# Nanobody substitutions against an Achromobacter cold shock protein

An arginine on a helix stood out at this site, meeting several binder side chains through hydrogen bonds, a salt bridge and close packing. It belonged to the target, a cold shock domain-containing protein from Achromobacter.

Target sequence: MIIGTVKFVARSGLFGMISRDDRLPKVYVSLQELQRAGGKALRKGQRFGFELSTPKTEARPQAVNLFFLEEGGK

Starting nanobody sequence: QVQLVESGGGLVQPRGSLRLSCAASGFISSITTMSWYRQAPGKEREMVSTIFLELGLTNYSDSVKGRFTISRDNAKNTVYLHMNSLKPEDTAVYYCNARNPFIDPWGQGTQVTVSS

Computed backbone of the complex, before any changes:
């Protein structure tokens, strides 16, 4: 499980970018994945554990299977 | 190929309890999470609870915290949803889901009805 913090949220609210605690490159996260994990909206500062998706295409990896690390972070 | 079979649904009185089971079979060694979702008539499917199998971490929706508990047996192939203090608003079809980055299988669902 990788730990990270949302550092960017698109103006549409439909996606964001997670800064990883292990200092590897930032990871895309969709609103859909957040809502699937029981969240309501992406916000800067949200902290999750997550896994990387391994798509069959050359698309960049995405964060999936989010675990909210903070009680009020949803 | 992973197959999920839910069981344990039924009709129960308010403040009652139920235990749902989800048995997983097939190529289960790569599954990283197992979850319960529910869908009431006219509503979208919503997350109820998730267990992260390796670390045993659990997550709950706010609507069920303190009333529902997700667990697994030591054999790793079955997860449970222990539902206590049931309310009419818990009436829904409950679905089991298992996941890793490549697969996202769902069970057929089991009906839970909490009567007044």
């Amino acid at each position: 499980m990788i730990i990270g913090t949302v550092k960017f949220v698109a103006r549409s609210g439909l996606f964001g970018m997670i800064s990883r605690d292990d200092r590897l490159p930032k990871v895309y996260v969709s609103l859909q994945e957040l809502q699937r994990a029981g969240g309501k909206a992406l916000r800067k500062g949200q902290r999750f554990g997550f896994e990387l998706s391994t798509p069959k295409t050359e698309a960049r990896p995405q964060a999936v299977n989010l675990f909210f690390l903070e009680e009020g972070g949803k | 190929q992973v197959q999920l079979v839910e069981s344990g649904g039924g009709l129960v009185q308010p403040r009652g309890s139920l235990r749902l089971s989800c048995a997983a079979s097939g190529f289960i060694s790569s599954i990283t999470t197992m979850s319960w979702y529910r869908q009431a008539p006219g509503k979208e499917r919503e997350m109820v609870s998730t267990i992260f199998l390796e670390l045993g971490l659990t997550n709950y929706s706010d609507s069920v915290k303190g009333r529902f508990t997700i667990s697994r047996d030591n054999a790793k192939n079955t997860v449970y949803l222990h539902m206590n203090s049931l309310k009419p608003e818990d009436t829904a079809v409950y679905y089991c889901n298992a996941r890793n980055p490549f697969i996202d299988p769902w069970g057929q669902g089991t009906q839970v009805t909490v009567s007044s």

All structures and binding effects here were computed predictions, not measurements. Numbering runs sequentially along each chain and follows no antibody scheme.

The arginine, target Arg36, contacted binder Tyr37, Asn97, Arg99 and Asp104. Nearby, CDR1 met target Glu51 and Asn65, while CDR2 covered target Met1 and Phe67. Substitutions named below are all in the binder.

## Arg99Gly and Phe102Tyr

In CDR3, Arg99 formed a salt bridge with target Glu33, hydrogen-bonded to Asn65 and lay against both Asn65 and the like-charged Arg36. Phe102 grazed target Thr54. Together, the substitutions hurt predicted binding badly. The mutant could not be placed reliably on the target. Glycine removed a charged, well-connected side chain, a plausible cause, although the tyrosine may have contributed.

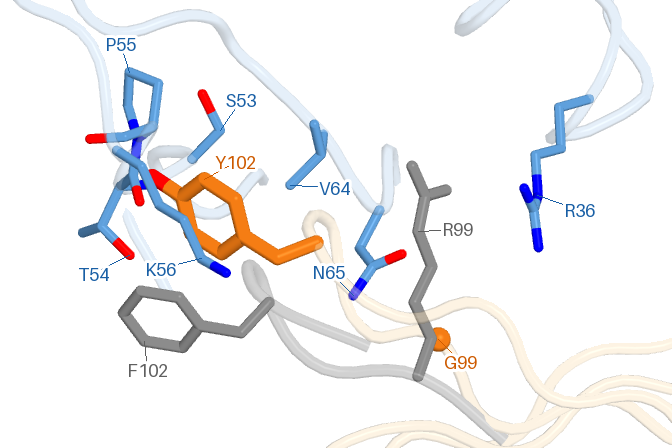
Arg99Gly and Phe102Tyr overlaid on the earlier pose near target Arg36, Thr54 and Asn65, with old side chains gray, new ones orange and target residues blue. These views use one predicted model apiece and draw its polar contacts as dashes; the text counts only contacts that most of the models share.

## Phe102Ser and Asp104Asn

Phe102 brushed target Thr54, and Asp104, also in CDR3, formed a salt bridge with Arg36. The modelled interface was likely worse than that of the starting design, and its geometry was uncertain. Asparagine resembles aspartate but lacks its charge, so the missing salt bridge may explain the decline.

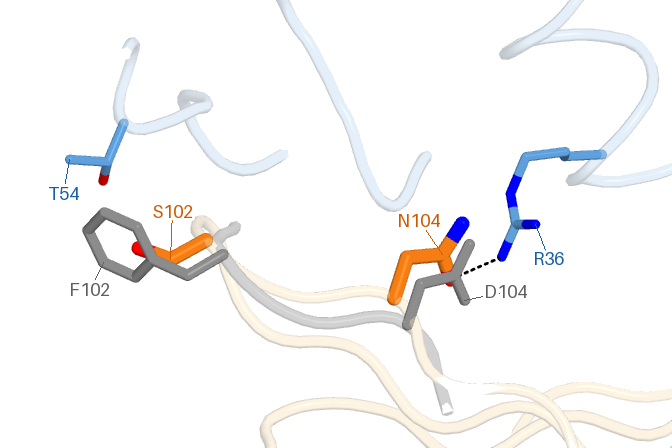
Phe102Ser and Asp104Asn with target Arg36 and Thr54.

## Thr32Asn and Asn97Arg

Thr32 in CDR1 hydrogen-bonded to target Glu51 and Asn65 and rested against Glu51. Asn97 in CDR3 hydrogen-bonded to Arg36. Predicted engagement faded sharply, and no dependable pose emerged. A new positive charge beside target Arg36 could have been repulsive, and asparagine may have fitted poorly at position 32.

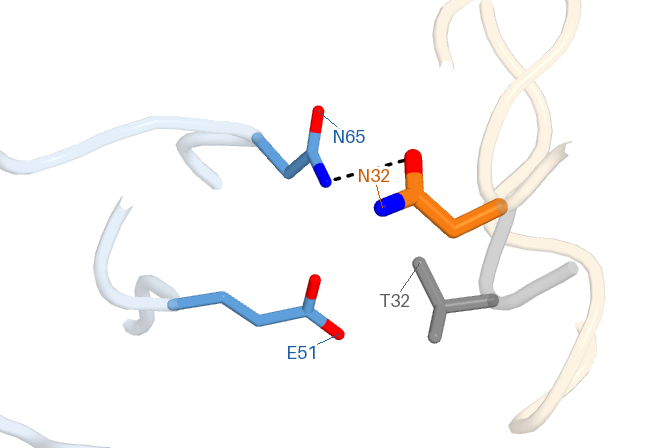
Thr32Asn with target Glu51 and Asn65.

## Phe52Ile and Leu57Tyr

In CDR2, Phe52 lay against target Asn65 and Phe67, and Leu57 against Met1 and Phe67. The mutant was expected to hold on far more loosely than the starting design. Its placement was unresolved. Reshaping both side chains at once may have spoiled their fit around target Phe67.

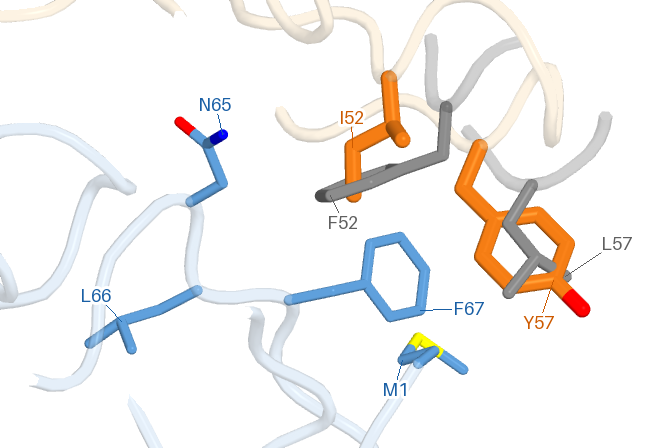
Phe52Ile and Leu57Tyr with target Met1, Asn65 and Phe67.

## Thr32Tyr and Leu57Ile

Thr32 bonded to target Glu51 and Asn65, while Leu57 covered Met1 and Phe67. This pair greatly weakened predicted binding and left no trustworthy pose. Tyrosine may have been too large for the threonine's place, though isoleucine, which branches nearer the backbone than leucine, could also have disturbed the packing.

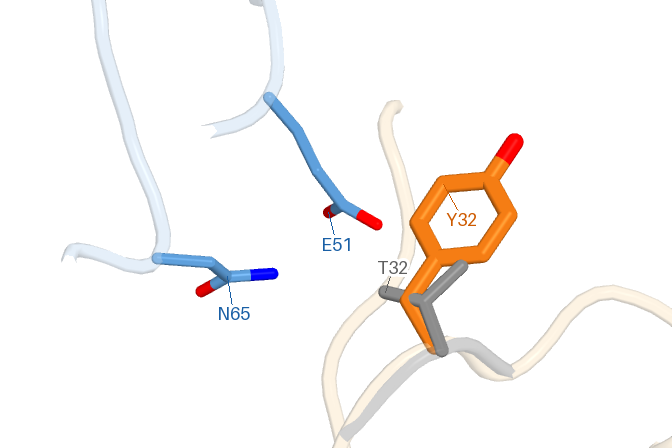
Thr32Tyr overlaid on the earlier pose, with target Glu51 and Asn65.

## Thr33Val and Thr58Leu

Thr33 in CDR1 rested against target Asn65, and Thr58 in CDR2 only skimmed Phe67. The computed interface was far worse than that of the starting design, with no clear binding arrangement. Both substitutions removed a hydroxyl, but the original contacts did not explain so large a loss.

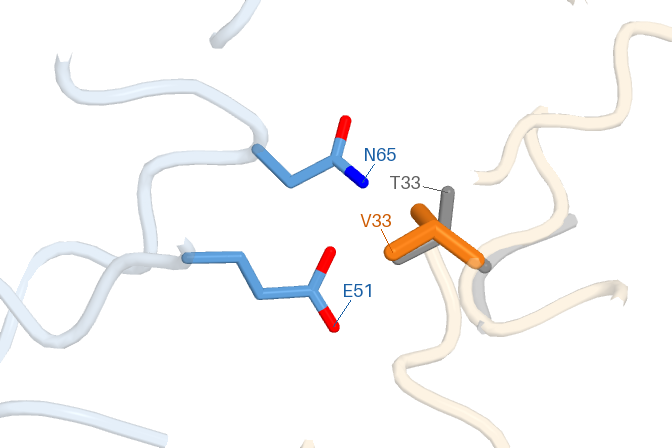
Thr33Val overlaid on the earlier pose, with target Glu51 and Asn65.

## Pro101Leu

Pro101 in CDR3 made only glancing contact with target Leu52, Ser53 and Thr54. Modelled engagement fell steeply with this single substitution, and the pose became uncertain. Proline restricts the backbone, so it may have held CDR3 in a shape that presented its neighbors to the target.

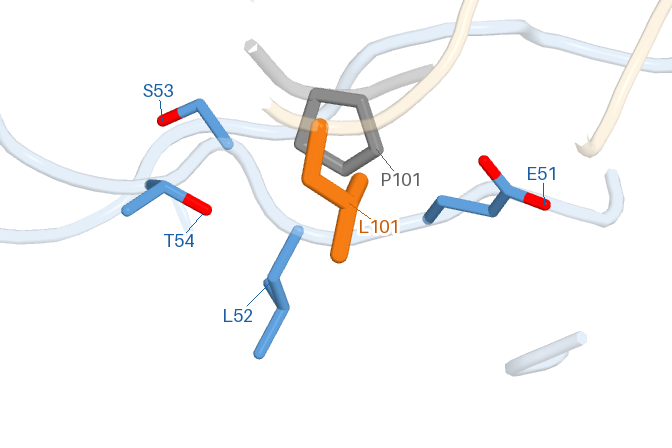
Pro101Leu with target Glu51, Leu52, Ser53 and Thr54.

## Thr58Leu and Asn97Tyr

Thr58 lay at the fringe of target Phe67, and Asn97 hydrogen-bonded to Arg36. The predicted grip was much looser than that of the starting design, and no reliable complex was obtained. A bulky ring may have crowded target Arg36, but Thr58Leu had appeared in another large loss and was equally suspect.

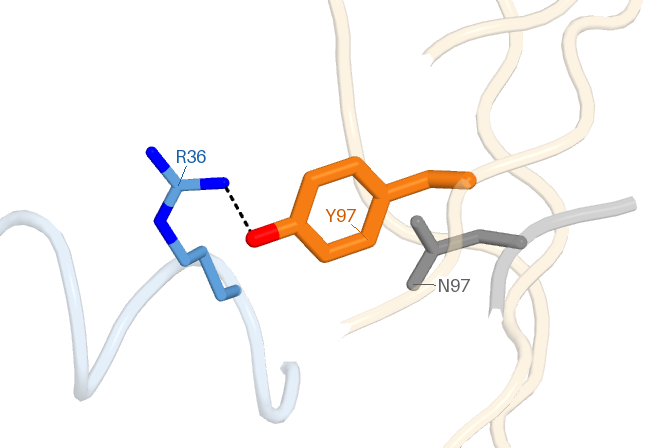
Asn97Tyr with target Arg36.

## Leu55Lys

Leu55 in CDR2 leaned on target Met1. The substitution neither helped nor hurt predicted binding appreciably, and the starting design was retained. Lys55 made no persistent target contact, suggesting that this hydrophobic contact was dispensable.

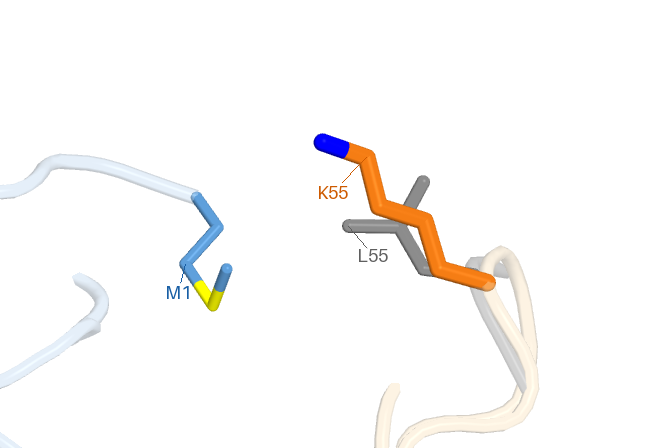
Leu55Lys with target Met1.

## Thr58Phe

Thr58 had only a marginal contact with target Phe67. With phenylalanine there, the modelled interface was likely worse than that of the starting design. No convincing pose remained. The contacts offered little explanation, although threonine may have supported the local structure of CDR2 better than larger hydrophobic residues.

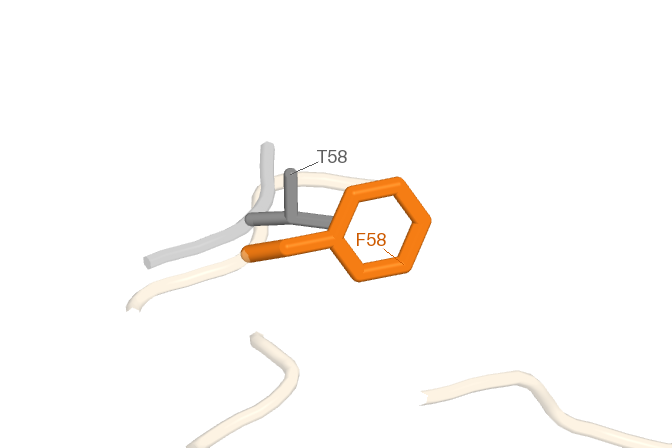
Thr58Phe, with no target residue close enough to be drawn.

## Thr32Ser and Glu54Lys

Thr32 hydrogen-bonded to target Glu51 and Asn65, whereas Glu54 in CDR2 had no lasting target contact. Predicted engagement intensified, and both substitutions were carried forward in the best design so far.

Ser32 kept the hydrogen bond to target Glu51 but gave up the packing against it and the bond to Asn65. Lys54 also stayed clear of the target. The contacts therefore did not explain the gain. A smaller hydroxyl side chain may have fitted more easily, or the charge reversal may have acted at a distance.

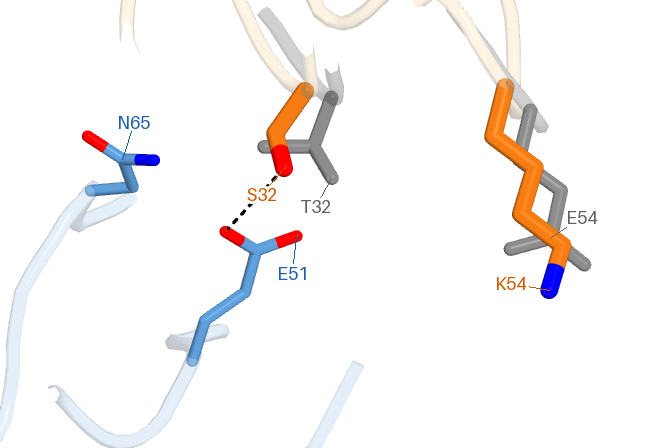
Thr32Ser and Glu54Lys with target Glu51 and Asn65.

## Ser32Gly and Asp104Glu

Ser32 hydrogen-bonded to target Glu51, and Asp104 paired with Arg36. This mutant was expected to bind far more loosely than the best design so far, and could not be positioned with confidence. Glycine removed the hydroxyl, while glutamate kept the charge but lengthened its reach. Either could have disrupted a closely spaced polar contact.

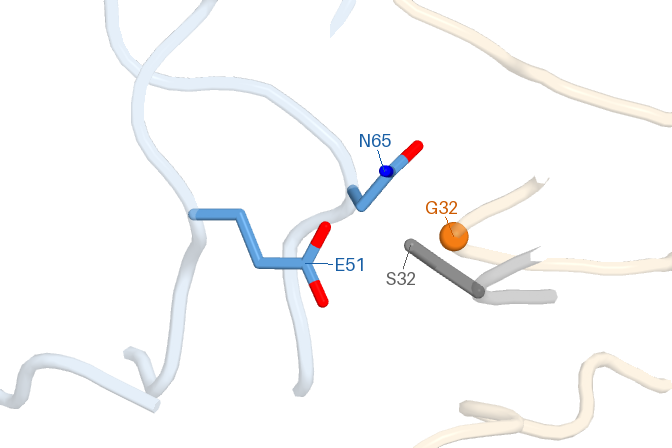
Ser32Gly with target Glu51 and Asn65.

## Leu57Ala and Arg99Trp

Leu57 now rested on target Phe67 alone. Arg99 bridged to Glu33, hydrogen-bonded to Asn65 and lay along Arg36, Val64 and Asn65. The substitutions severely hurt computed binding, leaving the pose undetermined. Alanine offered less hydrophobic surface and tryptophan could not form the salt bridge, so both were plausible causes.

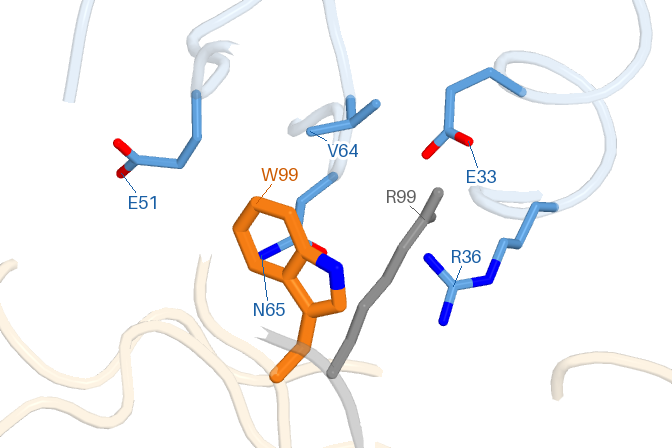
Arg99Trp with target Glu33, Arg36, Val64 and Asn65.

## Phe52Trp

Phe52 sat against target Asn65 and Phe67. With tryptophan, the predicted interface was likely better than that of the best design so far, and the substitution was kept.

Trp52 retained both contacts and also reached target Met1 and Glu51. Binder Thr33 gained a hydrogen bond to Asn65, and Pro101 settled against Glu51. In exchange, Asn59 lost its bond to the backbone of target Ala37, and Arg99 lost its Val64 contact and its bond to Asn65. The broader ring probably covered enough extra surface to outweigh these losses.

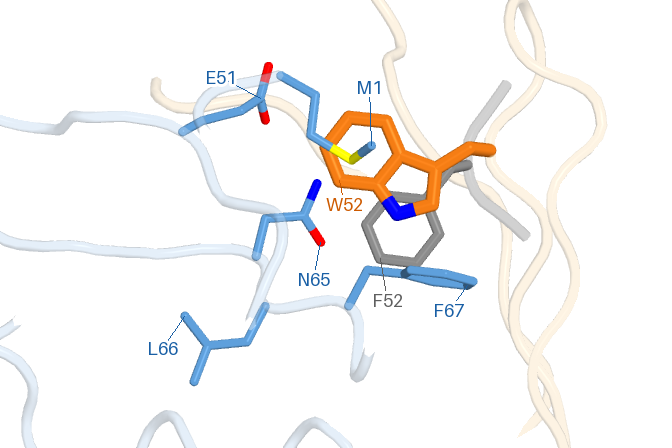
Phe52Trp with target Met1, Glu51, Asn65 and Phe67.

## Leu55Lys and Phe102Tyr

Leu55 touched target Met1, and Phe102 by now had no regular target contact. Computed engagement dropped far below that of the best design so far, with no credible pose. Leu55Lys had been neutral alone, and Phe102Tyr had featured in an earlier large loss, which cast suspicion on tyrosine. However, the surrounding design had changed, and the contacts gave no clear cause.

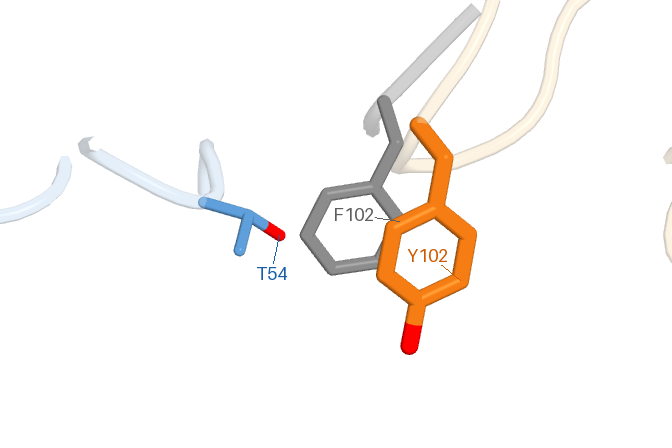
Phe102Tyr with target Thr54.

## Trp52Leu and Phe102Asn

Trp52 spanned target Met1, Glu51, Asn65 and Phe67, while Phe102 lacked a stable partner. The mutant was predicted to hold on more tightly than the best design so far, and both substitutions were kept.

Leu52 retained only the Met1 and Phe67 contacts, and Asn102 hydrogen-bonded to target Thr54. Binder Thr50 came to rest on Phe67, Asn59 bonded to the backbone of Phe68, and Leu55 left Met1. Leucine may have let CDR2 settle around Phe67 while asparagine supplied a polar partner for Thr54, but their contributions could not be separated.

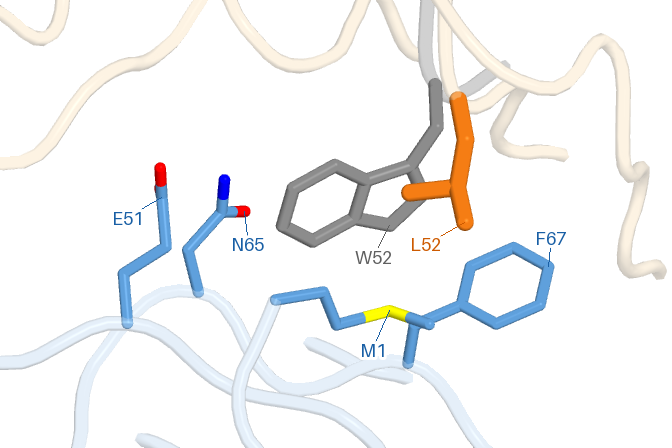
Trp52Leu with target Met1, Glu51, Asn65 and Phe67.

## The resulting design

The best design overall differed from the start by Thr32Ser, Phe52Leu, Glu54Lys and Phe102Asn. Its predicted binding was far better, with moderate confidence in the modelled interface.

Final sequence: QVQLVESGGGLVQPRGSLRLSCAASGFISSISTMSWYRQAPGKEREMVSTILLKLGLTNYSDSVKGRFTISRDNAKNTVYLHMNSLKPEDTAVYYCNARNPNIDPWGQGTQVTVSS

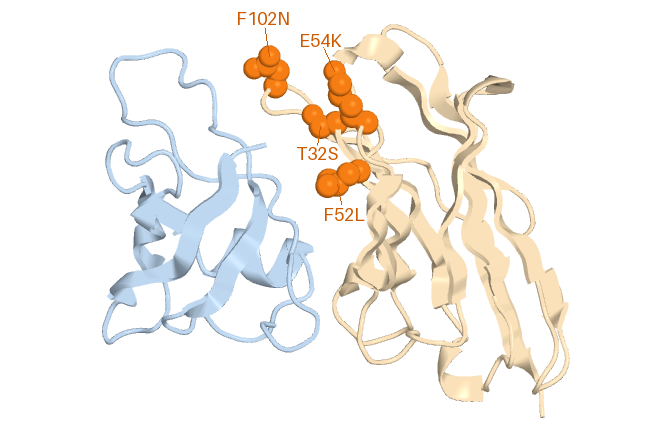
The final complex, with the target pale blue, the binder pale orange and side chains that differ from the start as orange spheres.

## What the target wanted from a binder

The predictions favored keeping polar partners around the target's helical residues: binder Tyr37, Asn97 and Asp104 for Arg36, and Arg99 for Glu33. They also favored small hydroxyl side chains, Ser32 and Thr33, facing target Glu51 and Asn65, and Pro101 in CDR3.

Target Phe67 suited nonpolar packing from binder positions 50, 52 and 57. At 52, tryptophan helped alone, and leucine did better still in company with Asn102, which reached target Thr54. At the edge, binder Asn59 and the backbone of Tyr60 bonded to target Lys74, and Lys65 paired with Glu71.

The clearest substitutions to avoid were Pro101Leu and Thr58Phe, each unfavorable alone despite the faint contacts of the original residues. Paired substitutions gave less certain warnings against tyrosine at 102, larger side chains at 32 or 97, and replacing Leu57, Arg99 or Asp104.